Client: The target is the lipoprotein SmpA/OmlA domain-containing protein from Pseudomonas sp. ICMP 460: MLVLTGCSVIERVATLMAFGDHPVYVKAAEAASIQQDLLAIQQPDRVTPAGGGASQCFDYTLRNKSKTRSFYVAFTETAGVSAYGFSKCAKT

The starting antibody Fv is: VH: EVQLLESGGGLVQPGGSLRLSCAASGFTFSNHAMSWVRQAPGKGLEWVSAINPNSGNAYYADSVKGRFTISRDNSKNTLYLQMNSLRAEDTAVYYCVKEAAAVTYDNPTNSYSWGRGTTVTVSS VL: QSVLTQPPSVSEAPGQRVTIACSGSSSNIGGGGVSWYQQLPGKAPTLLIYYNDQRPSGVSDRFSGSKSGTSASLAISGLQSEDEADYYCAATDGIIRQYVFGGGTKVTVL

Predicted structure:
Amino acid sequence: MLVLTGCSVIERVATLMAFGDHPVYVKAAEAASIQQDLLAIQQPDRVTPAGGGASQCFDYTLRNKSKTRSFYVAFTETAGVSAYGFSKCAKT
Amino acid sequence: EVQLLESGGGLVQPGGSLRLSCAASGFTFSNHAMSWVRQAPGKGLEWVSAINPNSGNAYYADSVKGRFTISRDNSKNTLYLQMNSLRAEDTAVYYCVKEAAAVTYDNPTNSYSWGRGTTVTVSS
Amino acid sequence: QSVLTQPPSVSEAPGQRVTIACSGSSSNIGGGGVSWYQQLPGKAPTLLIYYNDQRPSGVSDRFSGSKSGTSASLAISGLQSEDEADYYCAATDGIIRQYVFGGGTKVTVL
């Protein structure tokens, strides 16, 4: 199964319009956010190891009224946000 | 072969209006989001607006919001940009852009086609 | 100026490698996939790279993209005269909720 991911400009803009005010998204997109900042806002649905070491990746389901979207936040070994996006954590 | 042919550009005074059209062929128009991107003379690219394949859900850059309206007629395979309250800084070549299909796999090369552009000049 | 910052120009001899930097922030490059567009003189732009490092079919593997933190880079290896063009990075920005382009980089082949 192949799904259109990351190359559709309008899908990316529409997702930001729907979820860009969500507190989890706002925190993930801020400079210098850390893992504890995300936990203080919302517990993730799932936590997975991300690459080597103590790095973790959080999976969220963001909700805005009737709309939902998968969203991930990945962290470095020092718990800084290293990546985020409207998809799921990569499997290990 | 994908073809996108923009028209409706021209010279207009500040405060005036123009309607751009983009005639599309060579693909299933109703399956693709469409957008407008502009380029001022000697300057870089600026995203202007985009519209969903099957609706009127539309998105705009802040620089044009409230003044420009994107629309489409899927029965005529045509994209439009209504430009009102035109300003000198709207002077640019306006490109019609075909985006990836909204719900199905598509080759990214085939998903992003640009027309040759139509020129809008806003000057007194 | 542009939300994404690029050098105005770069030059190299044929056969050499050039890189083009694209600097952004945590609200755009930090969380979004970066695309690159090539605009040949007098032509409309074409997609060269999407989602940081993916090439559409038909794009030479001499073009490669990468992203680290809030910066992205396009590399052109084996530089040829037909590579003379303007190159633009692009991404979505979560604060202004728009698609944004860099200011463009002119590549000159010496």
């Amino acid at each position: 199964m192949l799904v259109l991911t990351g190359c559709s400009v309008i899908e990316r803009v529409a997702t930001l319009m729907a979820f860009g005010d969500h507190p989890v998204y706002v925190k993930a997109a801020e400079a210098a956010s850390i893992q504890q900042d995300l936990l203080a806002i919302q517990q993730p649905d799932r936590v997975t190891p991300a690459g080597g070491g103590a790095s973790q990746c959080f999976d969220y389901t963001l909700r805005n009224k009737s709309k939902t979207r998968s969203f991930y936040v990945a962290f470095t070994e020092t718990a800084g946000v290293s990546a985020y996006g409207f998809s799921k954590c990569a499997k290990t | 072969e994908v073809q996108l042919l923009e028209s409706g550009g021209g010279l207009v005074q500040p405060g005036g209006s123009l309607r751009l059209s983009c005639a599309a062929s060579g693909f299933t128009f109703s399956n693709h989001a469409m957008s407008w991107v502009r380029q001022a003379p000697g300057k870089g690219l600026e995203w202007v607006s985009a519209i969903n394949p099957n609706s009127g859900n539309a998105y705009y850059a802040d620089s044009v919001k409230g003044r420009f309206t994107i629309s489409r007629d899927n029965s005529k395979n045509t994209l439009y940009l209504q430009m009102n309250s035109l300003r000198a800084e709207d002077t640019a070549v306006y490109y019609c852009v075909k985006e990836a299909a909204a719900v199905t796999y598509d080759n990214p090369t085939n998903s992003y086609s640009w027309g040759r552009g139509t020129t809008v000049t806003v000057s007194s | 100026q542009s939300v994404l910052t690029q050098p105005p120009s770069v030059s190299e001899a044929p056969g050499q490698r050039v890189t083009i930097a694209c600097s952004g922030s945590s609200s755009n490059i930090g969380g979004g996939g970066v695309s690159w567009y090539q605009q040949l003189p007098g032509k409309a732009p074409t997609l060269l790279i999407y989602y940081n490092d993916q090439r559409p079919s038909g794009v030479s593997d001499r073009f490669s993209g990468s992203k680290s933190g809030t910066s992205a880079s396009l590399a052109i290896s084996g530089l040829q005269s037909e590579d003379e063009a303007d190159y633009y990075c692009a991404a979505t920005d979560g604060i202004i909720r728009q698609y944004v382009f860099g200011g463009g980089t002119k590549v000159t082949v010496l």

Consultant: Every structure and outcome here comes from computation rather than experiment.

Client: Numbering each chain sequentially, what do HC Thr104→Phe and LC Gly31→Leu do?

Consultant: The pair is expected to hurt badly, leaving no reliable pose. HC Thr104 has no steady contact, while LC Gly31 grazes target Tyr84 and Gly85, where leucine may not fit.

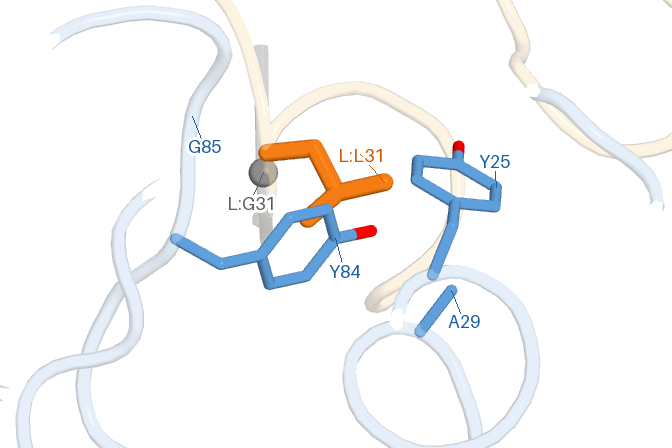
LC Gly31→Leu overlaid on the parent pose near target Tyr25, Ala29, Tyr84 and Gly85, with the old residue gray, the new orange and the target blue. Here and below, any dashes link polar atoms that lie close in one sampled model; only those that persist from model to model count as bonds in the text.

Client: And HC Tyr112→Glu with LC Gly33→Val?

Consultant: This round is expected to help, and becomes the parent sequence. LC Val33 packs against target Arg12, replacing glycine's backbone hydrogen bond. HC Glu112 gives up tyrosine's hydrogen bonds to the target backbone at Cys7, Ser8 and Val9. The new packing may outweigh those losses, though neither replacement is isolated.

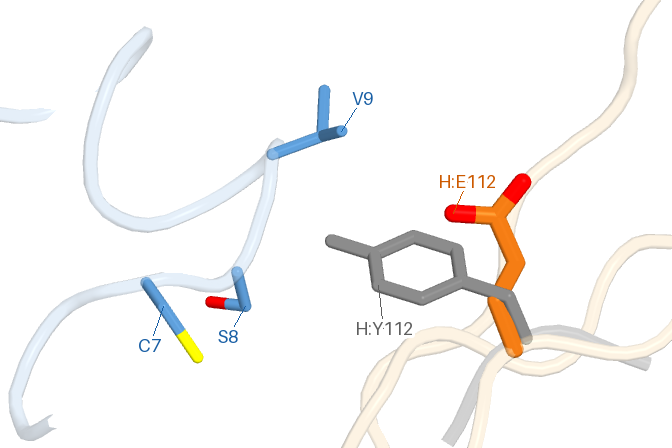
HC Tyr112→Glu beside target Cys7, Ser8 and Val9.

Client: What about HC Tyr59→Leu and LC Tyr51→Phe?

Consultant: They are expected to hurt severely, with no dependable pose. HC Tyr59 covers target Ile10, Val13, Ala14 and Met17, which leucine may be too small to span. Phenylalanine lacks the hydroxyl LC Tyr51 probably uses to bond with target Cys7's backbone.

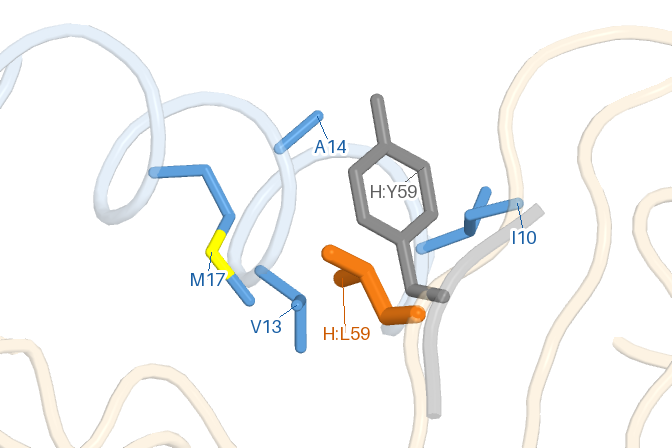
HC Tyr59→Leu overlaid on the parent pose near target Ile10, Val13, Ala14 and Met17.

Client: HC Ala33→His with LC Arg97→Gly?

Consultant: That is expected to hurt greatly, and the pose becomes uncertain. Histidine may crowd target Ile10, which HC Ala33 touches. Glycine removes the LC Arg97 side chain, which lies along target Leu16, Met17 and Gly20 and forms a salt bridge with Asp21.

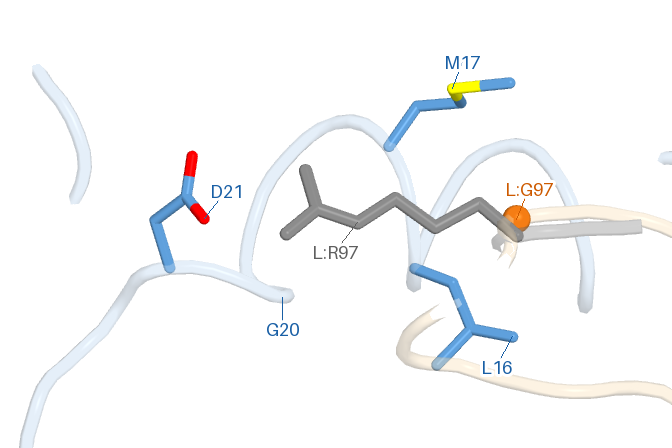
LC Arg97→Gly overlaid on the parent pose near target Leu16, Met17, Gly20 and Asp21.

Client: How do HC Asp106→Asn and LC Gly94→Ser fare?

Consultant: They are expected to hurt sharply, yielding no trustworthy pose. HC Asp106 only brushes target Leu2, and LC Gly94 skims Leu16 and Tyr25, so contacts don't explain it.

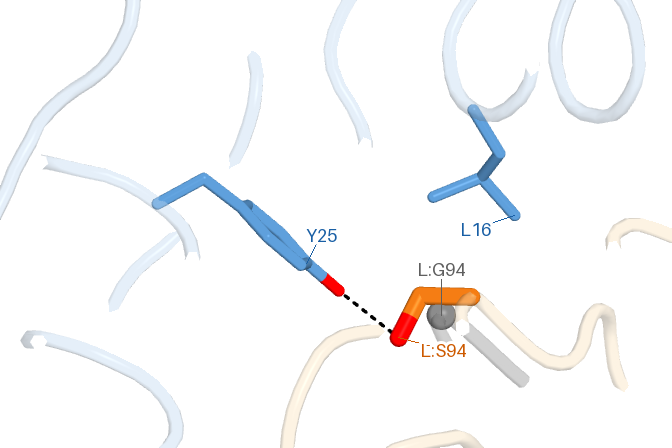
LC Gly94→Ser near target Leu16 and Tyr25.

Client: And LC Ser27→Gly plus LC Thr92→Lys?

Consultant: This round is expected to hurt badly, with no convincing pose. LC Ser27 has only marginal contacts. LC Thr92 lightly meets target Arg12, Val13 and Leu16, where a long, positive lysine could be crowded or repelled.

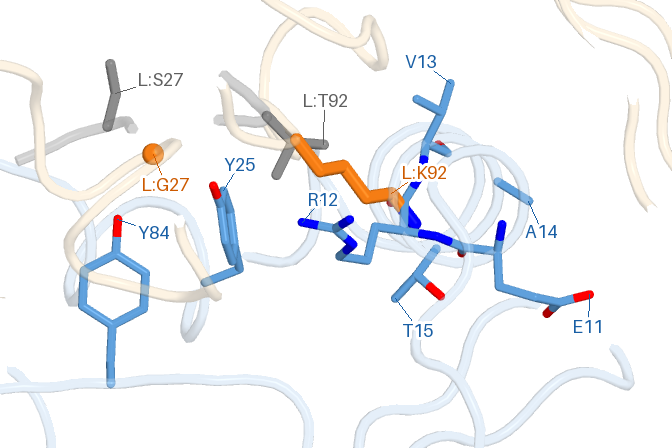
LC Thr92→Lys and Ser27→Gly overlaid on the parent pose near target Arg12, Val13, Tyr25 and Tyr84.

Client: What of LC Ser26→Asp and LC Gly31→Tyr?

Consultant: They are expected to hurt severely, leaving the pose unresolved. LC Ser26 hydrogen-bonds to the backbone of target Ala29 and Ala31, and aspartate cannot donate as a hydroxyl does. Tyrosine also adds bulk beside target Tyr84.

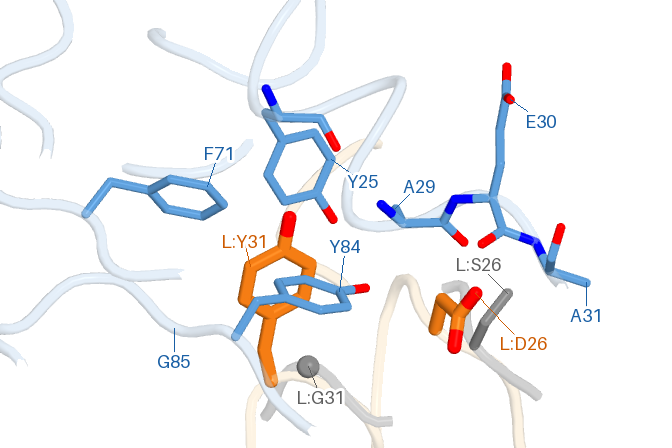
LC Gly31→Tyr and Ser26→Asp overlaid on the parent pose near target Ala29, Ala31, Tyr84 and Gly85.

Client: HC Ala102→Pro with LC Gly30→Pro?

Consultant: These are expected to help, and both enter the parent sequence. LC Gly30 only grazes target Ala83 and Tyr84, whereas proline packs against Tyr84 and makes a backbone-to-backbone hydrogen bond with it. HC position 102 loses faint contact with target Leu4 and Thr5. Either proline might usefully stiffen its loop.

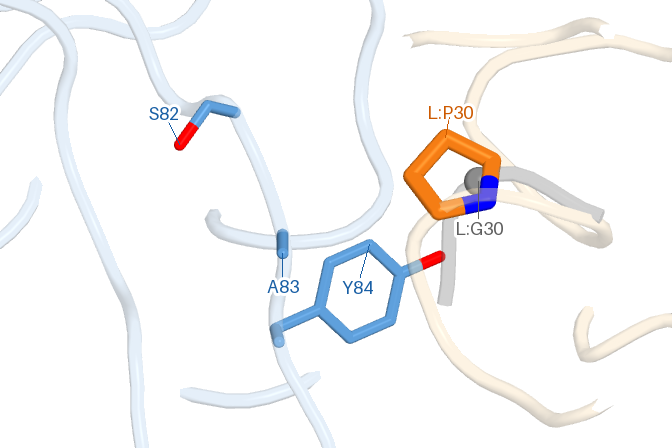
LC Gly30→Pro beside target Ser82, Ala83 and Tyr84.

Client: How about HC Val103→Ile and LC Arg97→His?

Consultant: The combination is expected to hurt. HC position 103 shifts from target Leu2 to Thr5. LC His97 keeps arginine's packing but loses the salt bridge to target Asp21 and the hydrogen bond to Gly20's backbone, plausibly because it is shorter and mostly neutral.

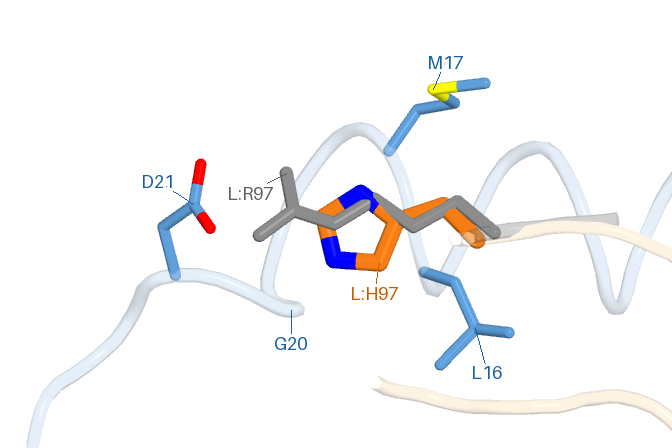
LC Arg97→His near target Leu16, Met17, Gly20 and Asp21.

Client: And LC Pro30→Gly with LC Val33→Gly?

Consultant: Reverting both is expected to hurt. The packing and hydrogen bond at target Tyr84 fade, and packing against Arg12 reverts to a backbone hydrogen bond. With HC unchanged, at least one of these LC residues appears to contribute.

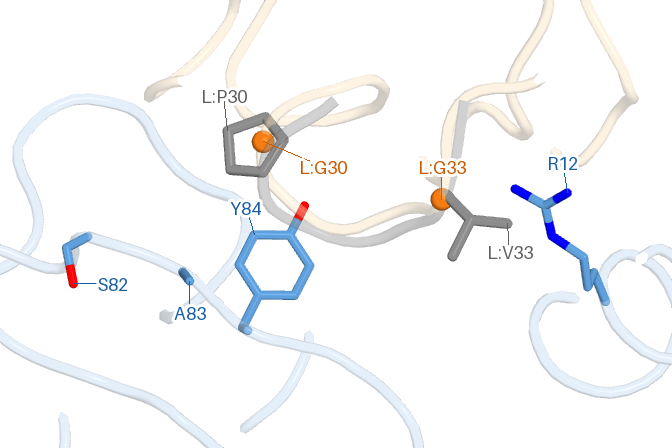
LC Pro30→Gly and Val33→Gly near target Arg12, Ser82, Ala83 and Tyr84.

Client: What do HC Val103→Leu and LC Gly31→Val do?

Consultant: They are expected to hurt greatly. HC Leu103 leaves target Leu2 and hardly reaches Thr5. LC Val31 gains packing against target Tyr25, Tyr84 and Phe86, but the hydrogen bonds from LC Ser26 to Ala31 and LC Pro30 to Tyr84 disappear. The added side chain may displace the loop.

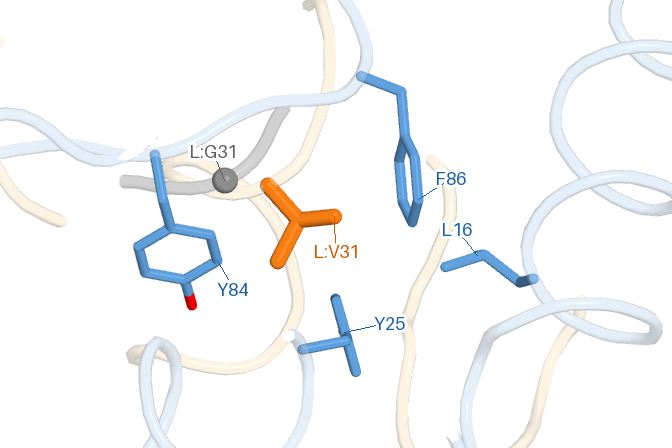
LC Gly31→Val among target Leu16, Tyr25, Tyr84 and Phe86.

Client: HC Asp106→Asn with LC Asn28→Phe?

Consultant: This is expected to hurt badly, with no reliable pose. HC Asp106 has no steady contact here, and LC Asn28 merely brushes target Tyr84, so contacts offer little explanation.

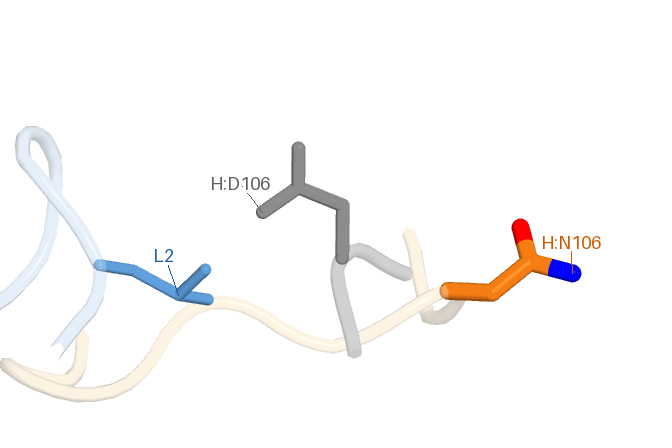
HC Asp106→Asn overlaid on the parent pose near target Leu2.

Client: And HC Asn52→Leu plus LC Gly32→Ala?

Consultant: These are expected to make little difference, so the parent sequence stays. HC Leu52 rests against target Ile10 as asparagine does, and LC position 32 still just grazes target Tyr84.

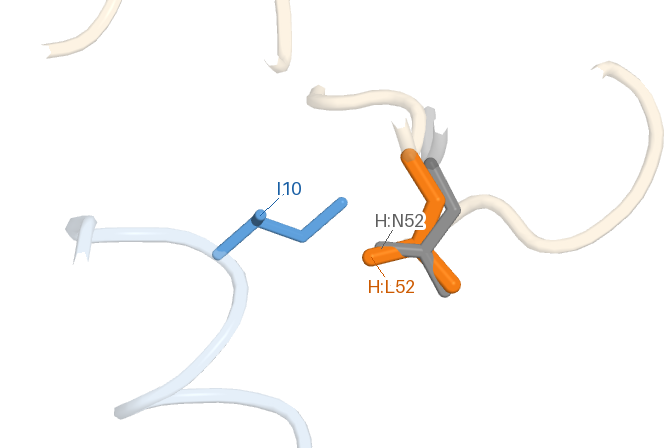
HC Asn52→Leu beside target Ile10.

Client: What about LC Gly31→Leu with LC Gly32→Ser?

Consultant: The pair is expected to hurt sharply. LC Leu31 packs against target Tyr25, Tyr84 and Phe86, while LC Ser32 makes no steady contact. LC Tyr51 gains a hydrogen bond to target Gly6, but LC Ser26 loses those to Ala29 and Ala31, and LC Pro30 its bond to Tyr84. Again, bulk seems to dislodge the loop.

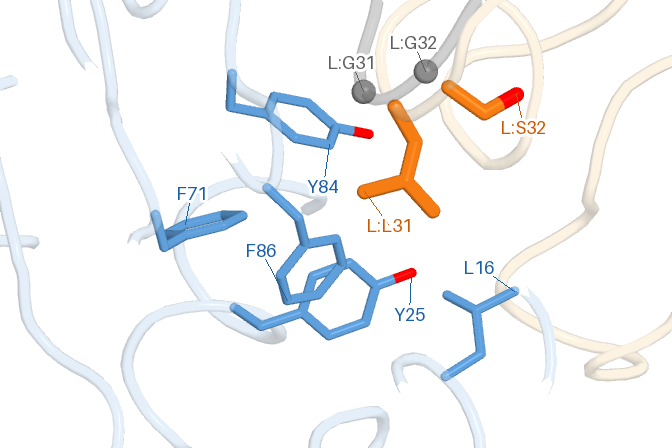
LC Gly31→Leu and Gly32→Ser near target Tyr25, Tyr84 and Phe86.

Client: HC Tyr59→Gln and HC Glu99→Pro?

Consultant: They are expected to hurt severely, leaving no credible pose. Polar glutamine probably covers the hydrophobic target helix less well than tyrosine, and proline cannot reproduce HC Glu99's hydrogen bonds to the backbone of target Val9 and Ile10.

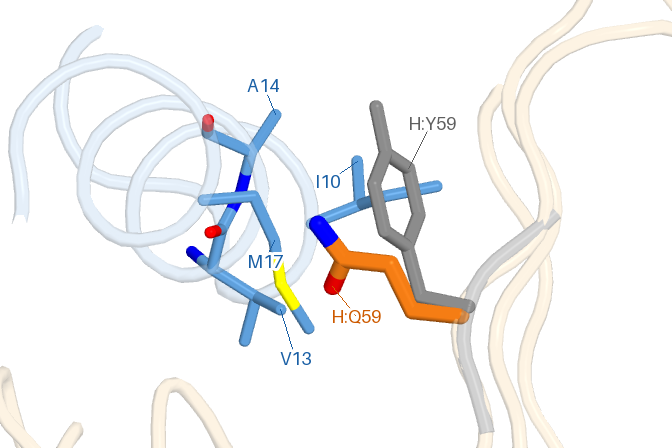
HC Tyr59→Gln overlaid on the parent pose near target Ile10, Val13, Ala14 and Met17.

Client: Which design is best overall?

Consultant: The one carrying HC Ala102→Pro, HC Tyr112→Glu, LC Gly30→Pro and LC Gly33→Val, predicted to be far better than the start: VH: EVQLLESGGGLVQPGGSLRLSCAASGFTFSNHAMSWVRQAPGKGLEWVSAINPNSGNAYYADSVKGRFTISRDNSKNTLYLQMNSLRAEDTAVYYCVKEAAPVTYDNPTNSESWGRGTTVTVSS VL: QSVLTQPPSVSEAPGQRVTIACSGSSSNIPGGVVSWYQQLPGKAPTLLIYYNDQRPSGVSDRFSGSKSGTSASLAISGLQSEDEADYYCAATDGIIRQYVFGGGTKVTVL

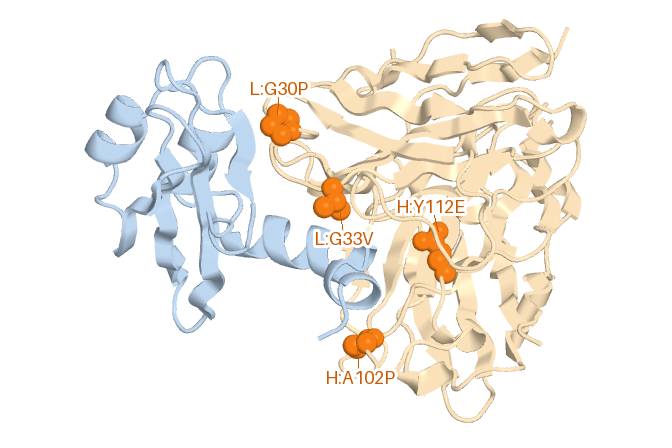
The final complex, with the target pale blue, the binder pale orange and side chains differing from the start as orange spheres.

Client: What does this target want from a binder?

Consultant: The predictions favor covering the target helix from Val9 to Met17 with aromatic HC Tyr59 and LC Tyr99, small HC Ala33 and Ala50, and compact LC Val33 and Thr92. They favor HC Glu99 hydrogen-bonding to that helix's backbone, long, positive LC Arg97 reaching target Asp21, and HC Val103 against target Leu2. Around target Ala29, Ala31 and Tyr84, they favor LC Ser26's hydroxyl and rigid LC Pro30.

They disfavor side chains at LC position 31, where extra packing coincides with lost hydrogen bonds, and replacing HC Tyr59, HC Asp106 or LC Arg97. Since every round pairs two replacements, these individual preferences remain inferences.